Student: What is the target, and where does the binder sit? Here are the sequences.

Target: MDSLPRNEFINVYVRNLRECAEVCQKCTSSNSNSNCKYGGLYREEDCPNGKKTCYRMSYTLNGEKVYQRGCNNDNFCNSQRQRSDIQVLQCYQCTEYFCNTGTLI

Starting nanobody: EVQLVESGGGLVQTGDSLRLSCAASGSNLDISIMAWFRQAPGKQRELVARVDSDGRPRYADFAKVRFTISRDTAKQTVYLQMSSLRPEDTAVYYCAVNVGGRDYWGQGTQVTVSS

Computed backbone of the complex, before any changes:
Amino acid sequence: MDSLPRNEFINVYVRNLRECAEVCQKCTSSNSNSNCKYGGLYREEDCPNGKKTCYRMSYTLNGEKVYQRGCNNDNFCNSQRQRSDIQVLQCYQCTEYFCNTGTLI
Amino acid sequence: EVQLVESGGGLVQTGDSLRLSCAASGSNLDISIMAWFRQAPGKQRELVARVDSDGRPRYADFAKVRFTISRDTAKQTVYLQMSSLRPEDTAVYYCAVNVGGRDYWGQGTQVTVSS
Repeated sequence: MDSLPRNEFINVYVRNLRECAEVCQKCTSSNSNSNCKYGGLYREEDCPNGKKTCYRMSYTLNGEKVYQRGCNNDNFCNSQRQRSDIQVLQCYQCTEYFCNTGTLI
Repeated sequence: EVQLVESGGGLVQTGDSLRLSCAASGSNLDISIMAWFRQAPGKQRELVARVDSDGRPRYADFAKVRFTISRDTAKQTVYLQMSSLRPEDTAVYYCAVNVGGRDYWGQGTQVTVSS
């Protein structure tokens, strides 16, 4: 450790301070286009401060099933279940790197 | 049009290794992501691993330790090296790619791990 150049040590230290769900999958699709139903084919998104929880959710809105994945806070699934305009079918949260890859119904 | 051909599946014993291959055919393909999914009996299809055009891999939790995904861009081929196989890894394994925002899927290759 003492043999590392200061610049390399600082970069490693700063990088390590960005733990938790720094990166999540992000996508949205409807039942007629189910690209988001089977996670993992879409790009990574860097999670902003205050939104370091990955989520994946399926819900109905006006009779249409929607699949959604992304970064949010740790109360996201609770807040979605309280909405009167949607019916949540599944909502899962996780805090590990890129963890929101499970299939949705 | 993109065509995907999986190969390398089969019947193996617990603790064995297998390497799956999937070749994408087409000219001037701009494949952004290549991935492996699996579907076990009675379960929904799930991601195993993916790799982007820069070769950066990502894994489902169950695959992080035992599986390695890699991509040969020149051959338009994605591989899945599976080690220390367990009966719960028994599934049809599907190759999938994203080209221009559109998903393409292979026919699947069966992997069966006996105890």

Tutor: The target is a UPAR/Ly6 domain-containing protein from Henosepilachna vigintioctopunctata. The site is mostly loops, spanning Gly39 to Tyr42, Glu96 to Phe98 and Thr101 to Thr103, with helical Asn35 and Tyr38 and strand residue Glu44. Numbering is sequential along each chain, rather than by an antibody scheme. All structures and effects on binding here are computed, not measured.

Student: Does I33W, in CDR1, weaken the interaction?

Tutor: Yes, it is predicted to. The binder's Ile33 rests against target Leu41 and Tyr42, whereas the tryptophan variant has no reliable placement. The double ring may be too bulky there.

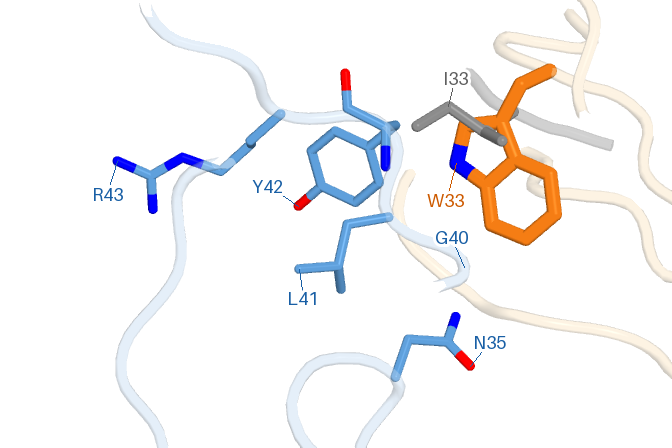
I33W near target Leu41 and Tyr42, with the old side chain gray, the new one orange and target residues blue. Throughout, dashed lines are the polar contacts of just the one model drawn; a bond that most other predictions lack is treated as absent in the text.

Student: True or false: with D103T, in CDR3, the nanobody binds less well than the starting design.

Tutor: True, by prediction. Asp103 lies against target Asn35 and Leu41, and with threonine the binding position becomes uncertain. Branching close to the backbone may fit poorly.

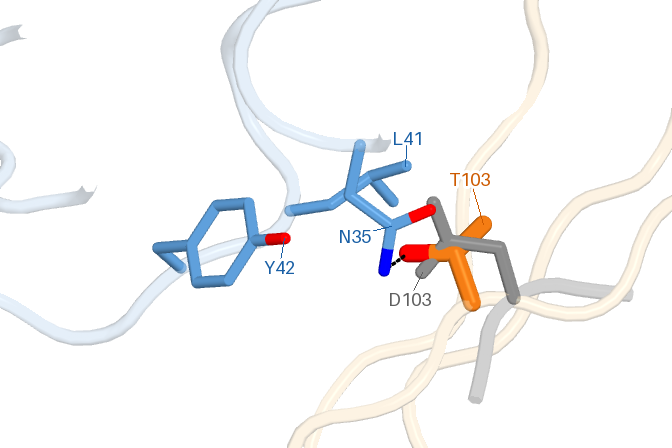
D103T beside target Asn35, Leu41 and Tyr42.

Student: Does D103M weaken or strengthen the association?

Tutor: Neither, in the model. Methionine keeps both contacts, to target Asn35 and Leu41, suggesting that a flexible, uncharged chain can serve in this pose. The starting design remains the current lead.

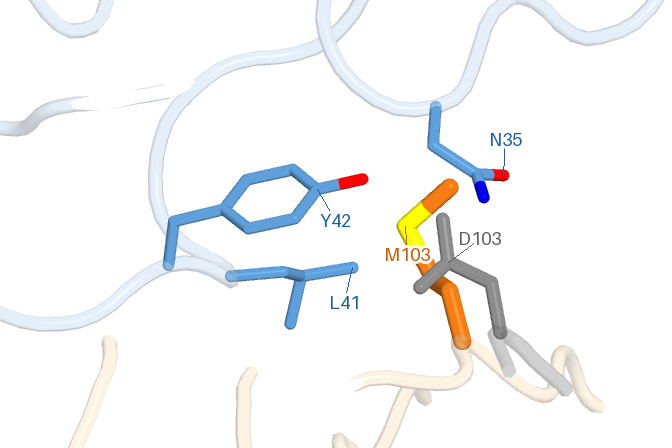
D103M beside target Asn35, Leu41 and Tyr42.

Student: If R50V goes into CDR2, is the complex more or less stable?

Tutor: Less stable, as computed. Arg50 touches target Gly40 and Phe98 and hydrogen-bonds to the backbone of Tyr42. The variant finds no convincing fit, perhaps because valine has neither the reach nor a side-chain hydrogen-bond donor.

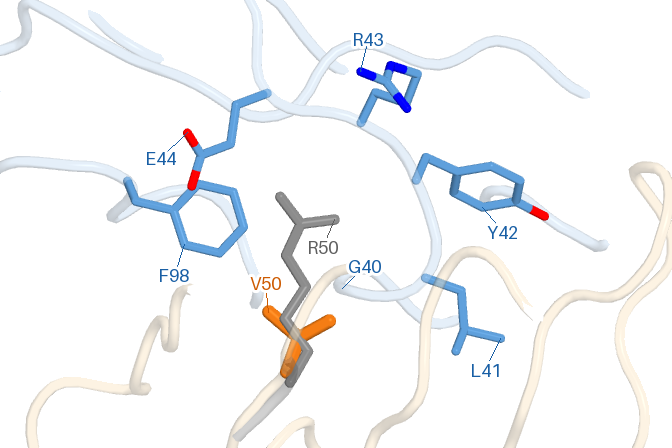
R50V on the earlier pose, near target Gly40, Tyr42, Glu44 and Phe98.

Student: Does D52N, also in CDR2, weaken the interaction?

Tutor: No, the predicted interaction tightens greatly, and this becomes the current lead. Neither residue holds a steady target contact, but the nanobody shifts. Its Ala35 meets target Leu41, and its Phe37 trades Tyr38 for Gly40 and Thr101. Its Arg45 loses Tyr38 and a backbone hydrogen bond to target Thr103. Removing a negative charge may favor this arrangement, though the contacts don't show how.

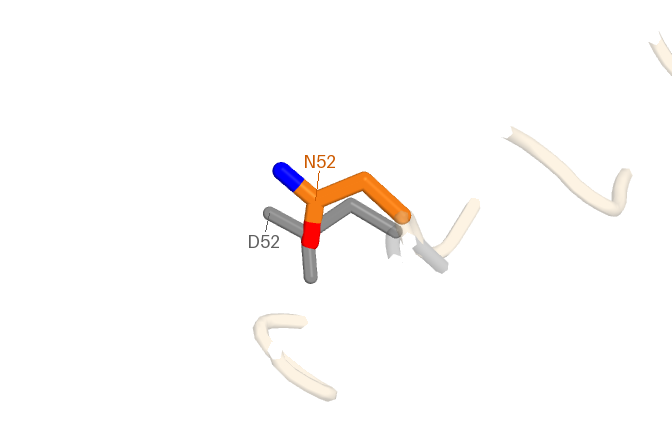
D52N with the old binder laid onto the new pose and no target residue close enough to draw.

Student: True or false: with D103H, the nanobody binds less well than the current lead.

Tutor: True, far less well by prediction. Asp103 now sits against target Asn35, Leu41 and Tyr42 and hydrogen-bonds to the backbones of the last two. Histidine leaves the placement unresolved. Its ring probably cannot match the compact carboxylate's bonding geometry.

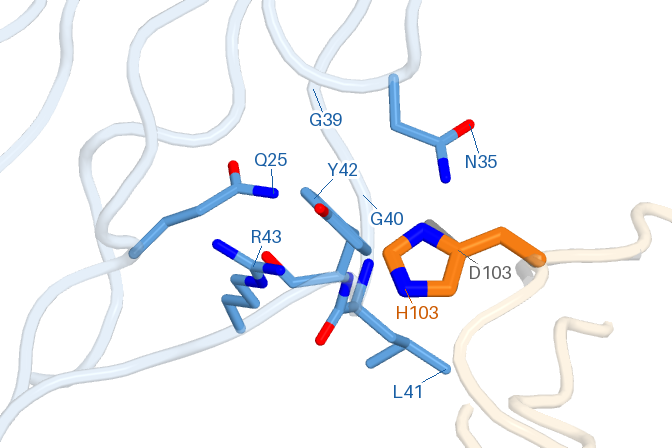
D103H on the earlier pose, near target Asn35 and Gly39 to Arg43.

Student: Does R56V, in CDR2, weaken or strengthen the association?

Tutor: It weakens the modelled association sharply, leaving no trustworthy pose. The binder's Arg56 forms a salt bridge with target Glu44 in the starting design but has no steady partner in the current lead, so contacts don't explain this.

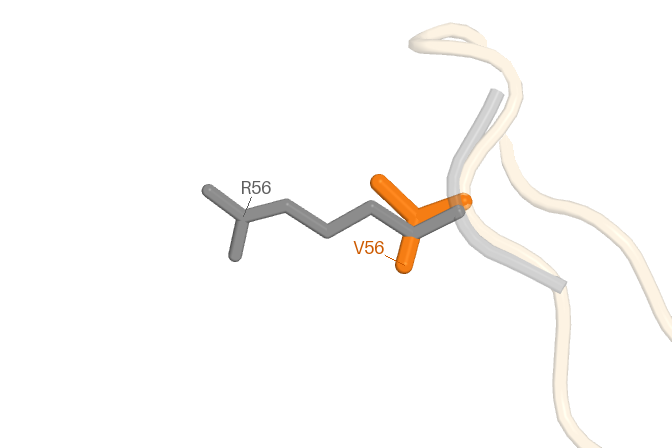
R56V on the earlier pose, with no target residue close enough to draw.

Student: With G101E in CDR3, is the complex more or less stable?

Tutor: More stable, by prediction, so we carry it forward. Gly101 only grazes target Asn35 and Tyr42, while glutamate settles against Tyr42. Having a side chain to cover the aromatic ring plausibly helps.

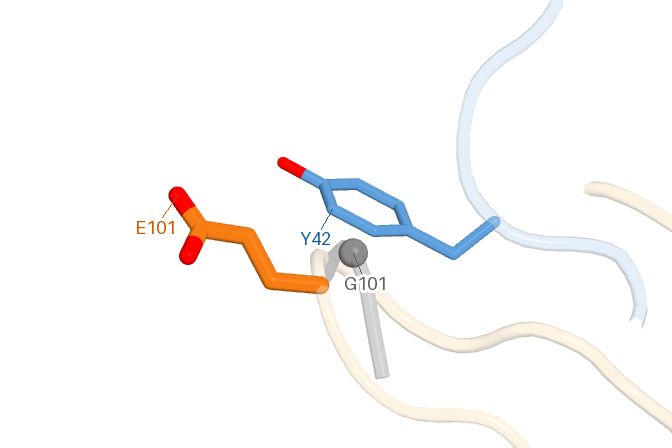
G101E beside target Tyr42.

Student: Does V99A, in CDR3, weaken the interaction?

Tutor: Yes, the predicted loss is large. Neither residue touches the target consistently, yet the binder's Leu47 loses its contact with target Tyr97. Valine may support the loop's shape, an indirect role at most.

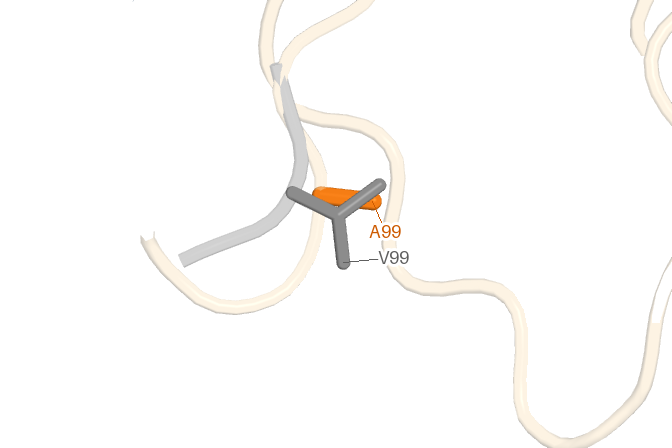
V99A with the old binder laid onto the new pose and no target residue close enough to draw.

Student: True or false: with I33F, the nanobody binds less well than the current lead.

Tutor: True, and the computed drop is steep. Ile33 nestles against target Leu41, while the phenylalanine design cannot be placed with confidence. Together with tryptophan, this suggests that aromatic rings fit badly here.

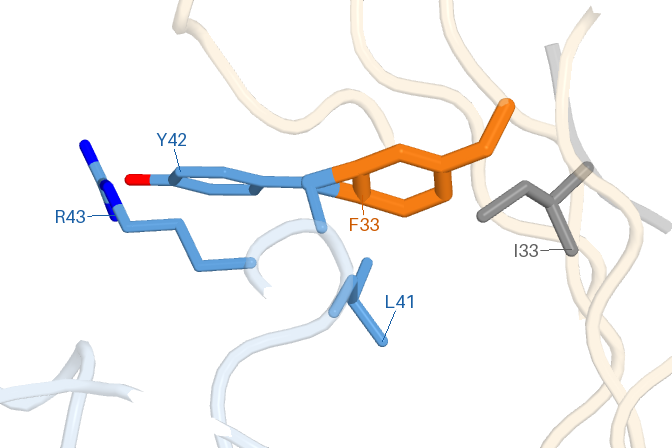
I33F near target Leu41, Tyr42 and Arg43.

Student: Does Y59G, in CDR2, weaken or strengthen the association?

Tutor: It strengthens the predicted association and joins D52N and G101E in the current lead. Tyrosine and glycine alike only brush target Tyr97, but the binder's Asp103 gains a contact with target Gly40. Losing the ring or freeing the backbone might let the nanobody settle differently.

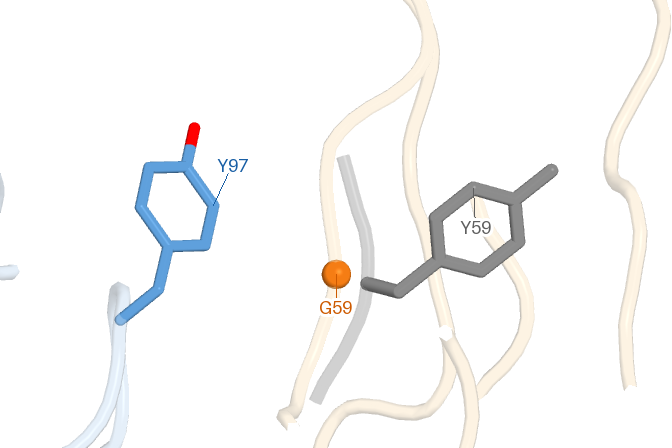
Y59G near target Tyr97.

Student: If D103H goes into this lead, is the complex more or less stable?

Tutor: Much less stable, in the model. Histidine still touches target Asn35, Leu41 and Tyr42, but loses aspartate's hydrogen bonds to all three and its Gly40 contact. The nanobody shifts, gaining some framework contacts while its Ala35 leaves target Leu41 and its Phe37 leaves Thr101. Packing alone apparently cannot replace those bonds.

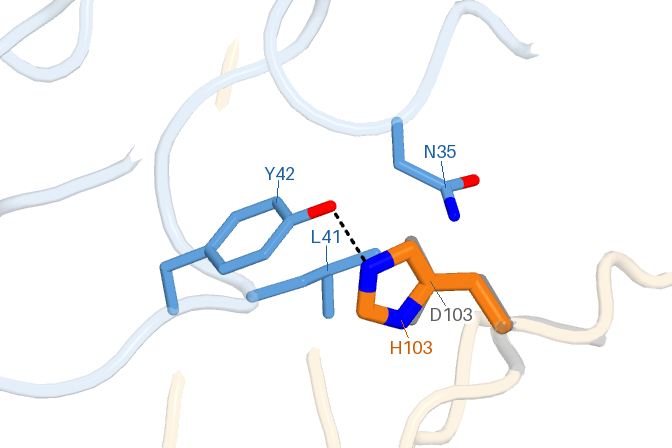
D103H near target Asn35, Leu41 and Tyr42, with the old binder laid onto the new pose.

Student: Does R56V weaken the interaction on this background?

Tutor: No, the predicted interaction is essentially unaffected, and we keep arginine. Neither residue has a steady target partner. The earlier penalty may depend on the background, which now includes G101E and Y59G, but the contacts offer no reason.

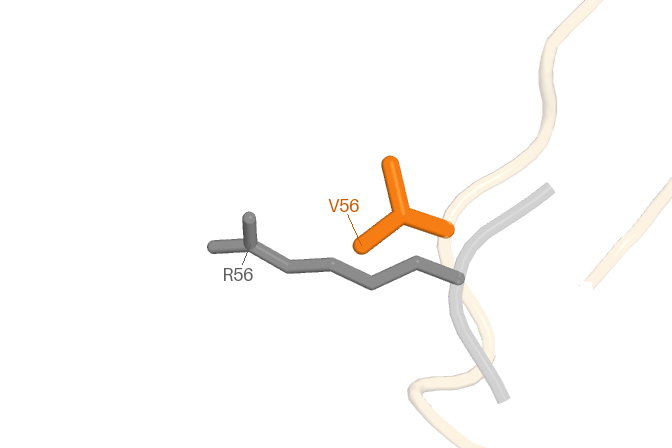
R56V, with no target residue close enough to draw.

Student: True or false: with N98S, in CDR3, the nanobody binds less well than the current lead.

Tutor: True, predicted binding falls a long way. Both residues touch target Leu41, but hydrogen bonds vanish elsewhere, from binder Arg45 to the target's Gly39 backbone and from binder Asp103 to target Asn35. Asparagine's longer amide may help keep the interface aligned.

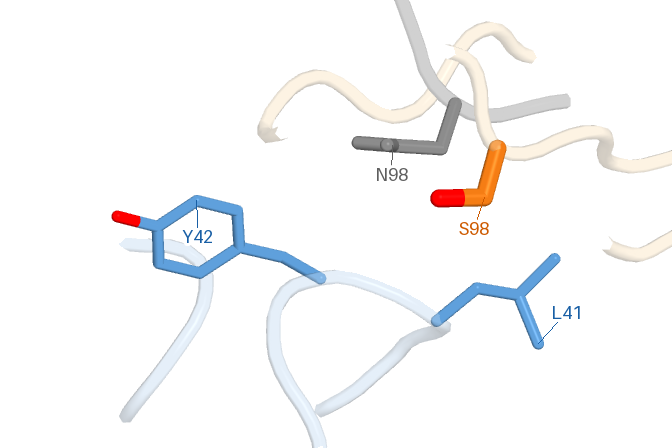
N98S beside target Leu41 and Tyr42.

Student: Does G100A, in CDR3, weaken or strengthen the association?

Tutor: It weakens it, as modelled. Glycine's faint contact with target Tyr42 goes, as does binder Asp103's contact with Gly40. The loop may need a backbone shape that glycine adopts more easily.

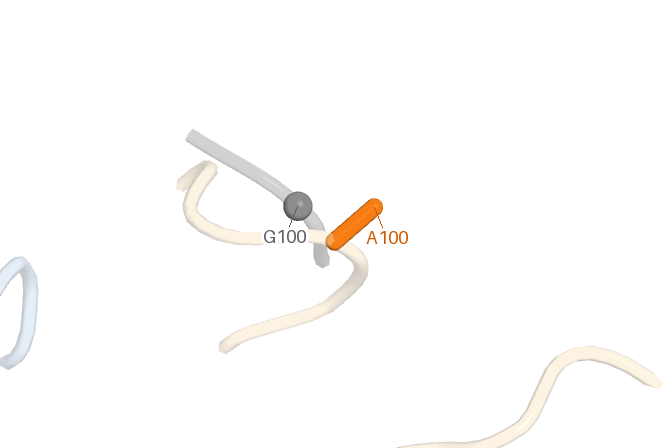
G100A, with no target residue close enough to draw.

Student: With R58Y in CDR2, is the complex more or less stable?

Tutor: It is expected to be far less stable. Arg58 lies on target Tyr97, whereas tyrosine meets Phe98 and Thr101 in a shifted pose. Despite some new framework contacts, binder Ala35 loses target Leu41 and binder Phe37 loses Thr101. The ring seems to draw the nanobody into a poorer arrangement.

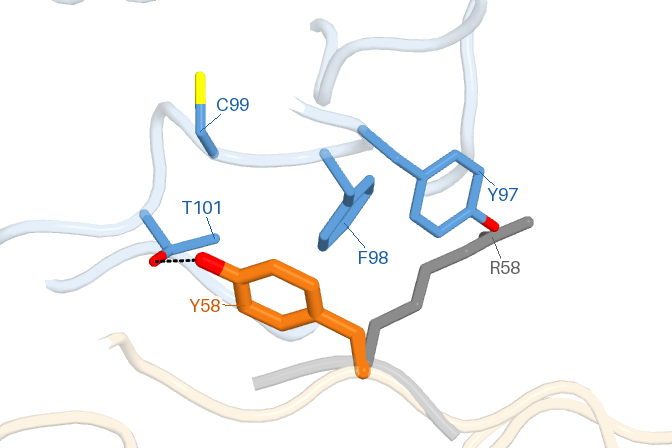
R58Y near target Tyr97, Phe98 and Thr101, with the old binder laid onto the new pose.

Student: Does R58I weaken the interaction?

Tutor: Yes, severely by prediction, and no dependable pose emerges. Neither replacement has arginine's flexible reach or positive charge, either of which could suit the ring of target Tyr97.

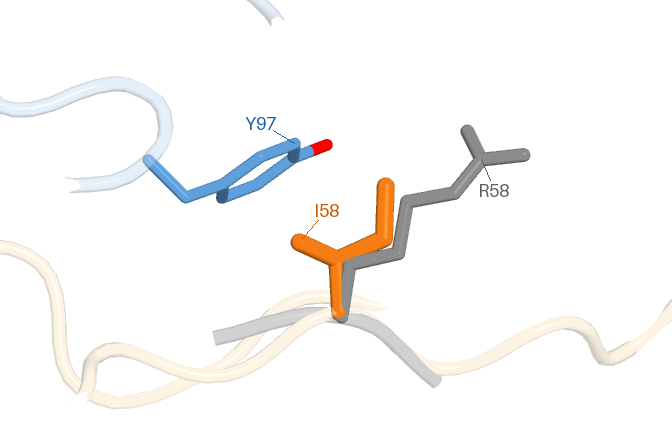
R58I on the earlier pose, near target Tyr97.

Student: True or false: with E101L, the nanobody binds less well than the current lead.

Tutor: False, it is predicted to bind about as well, and glutamate stays. Leucine also rests on target Tyr42, which suggests that covering the ring matters more than charge.

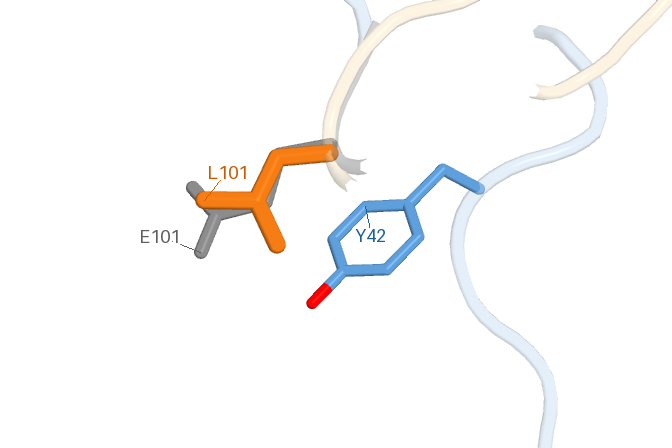
E101L beside target Tyr42.

Student: Which design is best overall?

Tutor: The one carrying D52N, Y59G and G101E. Its predicted binding is far better than the start's, with moderate confidence in the modelled interface.

Final nanobody: EVQLVESGGGLVQTGDSLRLSCAASGSNLDISIMAWFRQAPGKQRELVARVNSDGRPRGADFAKVRFTISRDTAKQTVYLQMSSLRPEDTAVYYCAVNVGERDYWGQGTQVTVSS

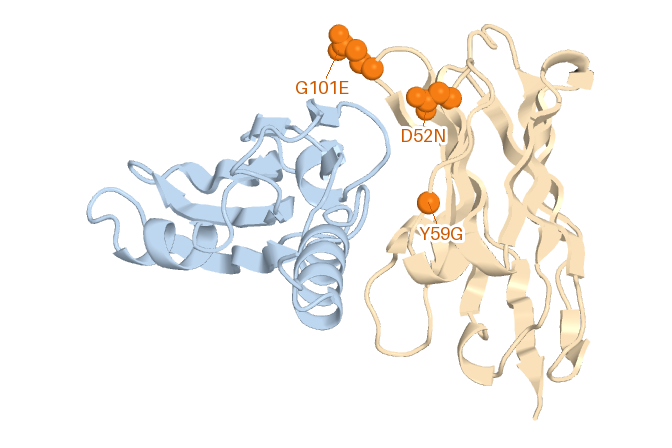
The final complex, with the target pale blue, the binder pale orange and side chains that differ from the start as orange spheres.

Student: So what does this target want from a binder?

Tutor: The predictions favor surrounding target Leu41 with the binder's Ile33, Ala35, Phe37 and Asn98. Around that core, they favor aspartate at binder position 103, hydrogen-bonding to target Asn35 and the Leu41 and Tyr42 backbones, and glutamate or leucine at 101 to cover Tyr42.

They also favor long, positive side chains at binder positions 50 and 58. Both arginines lie against target Tyr97, and Arg50 also touches Phe98 and forms a salt bridge with Glu44. With little direct contact, Asn52, Gly59, Val99 and Gly100 are preferred too, perhaps for their effects on shape and placement.

The predictions argue against aromatic rings at binder position 33, threonine or histidine at 103, valine at 50, tyrosine or isoleucine at 58, shortening the side chains at 98 and 99, and adding one at 100.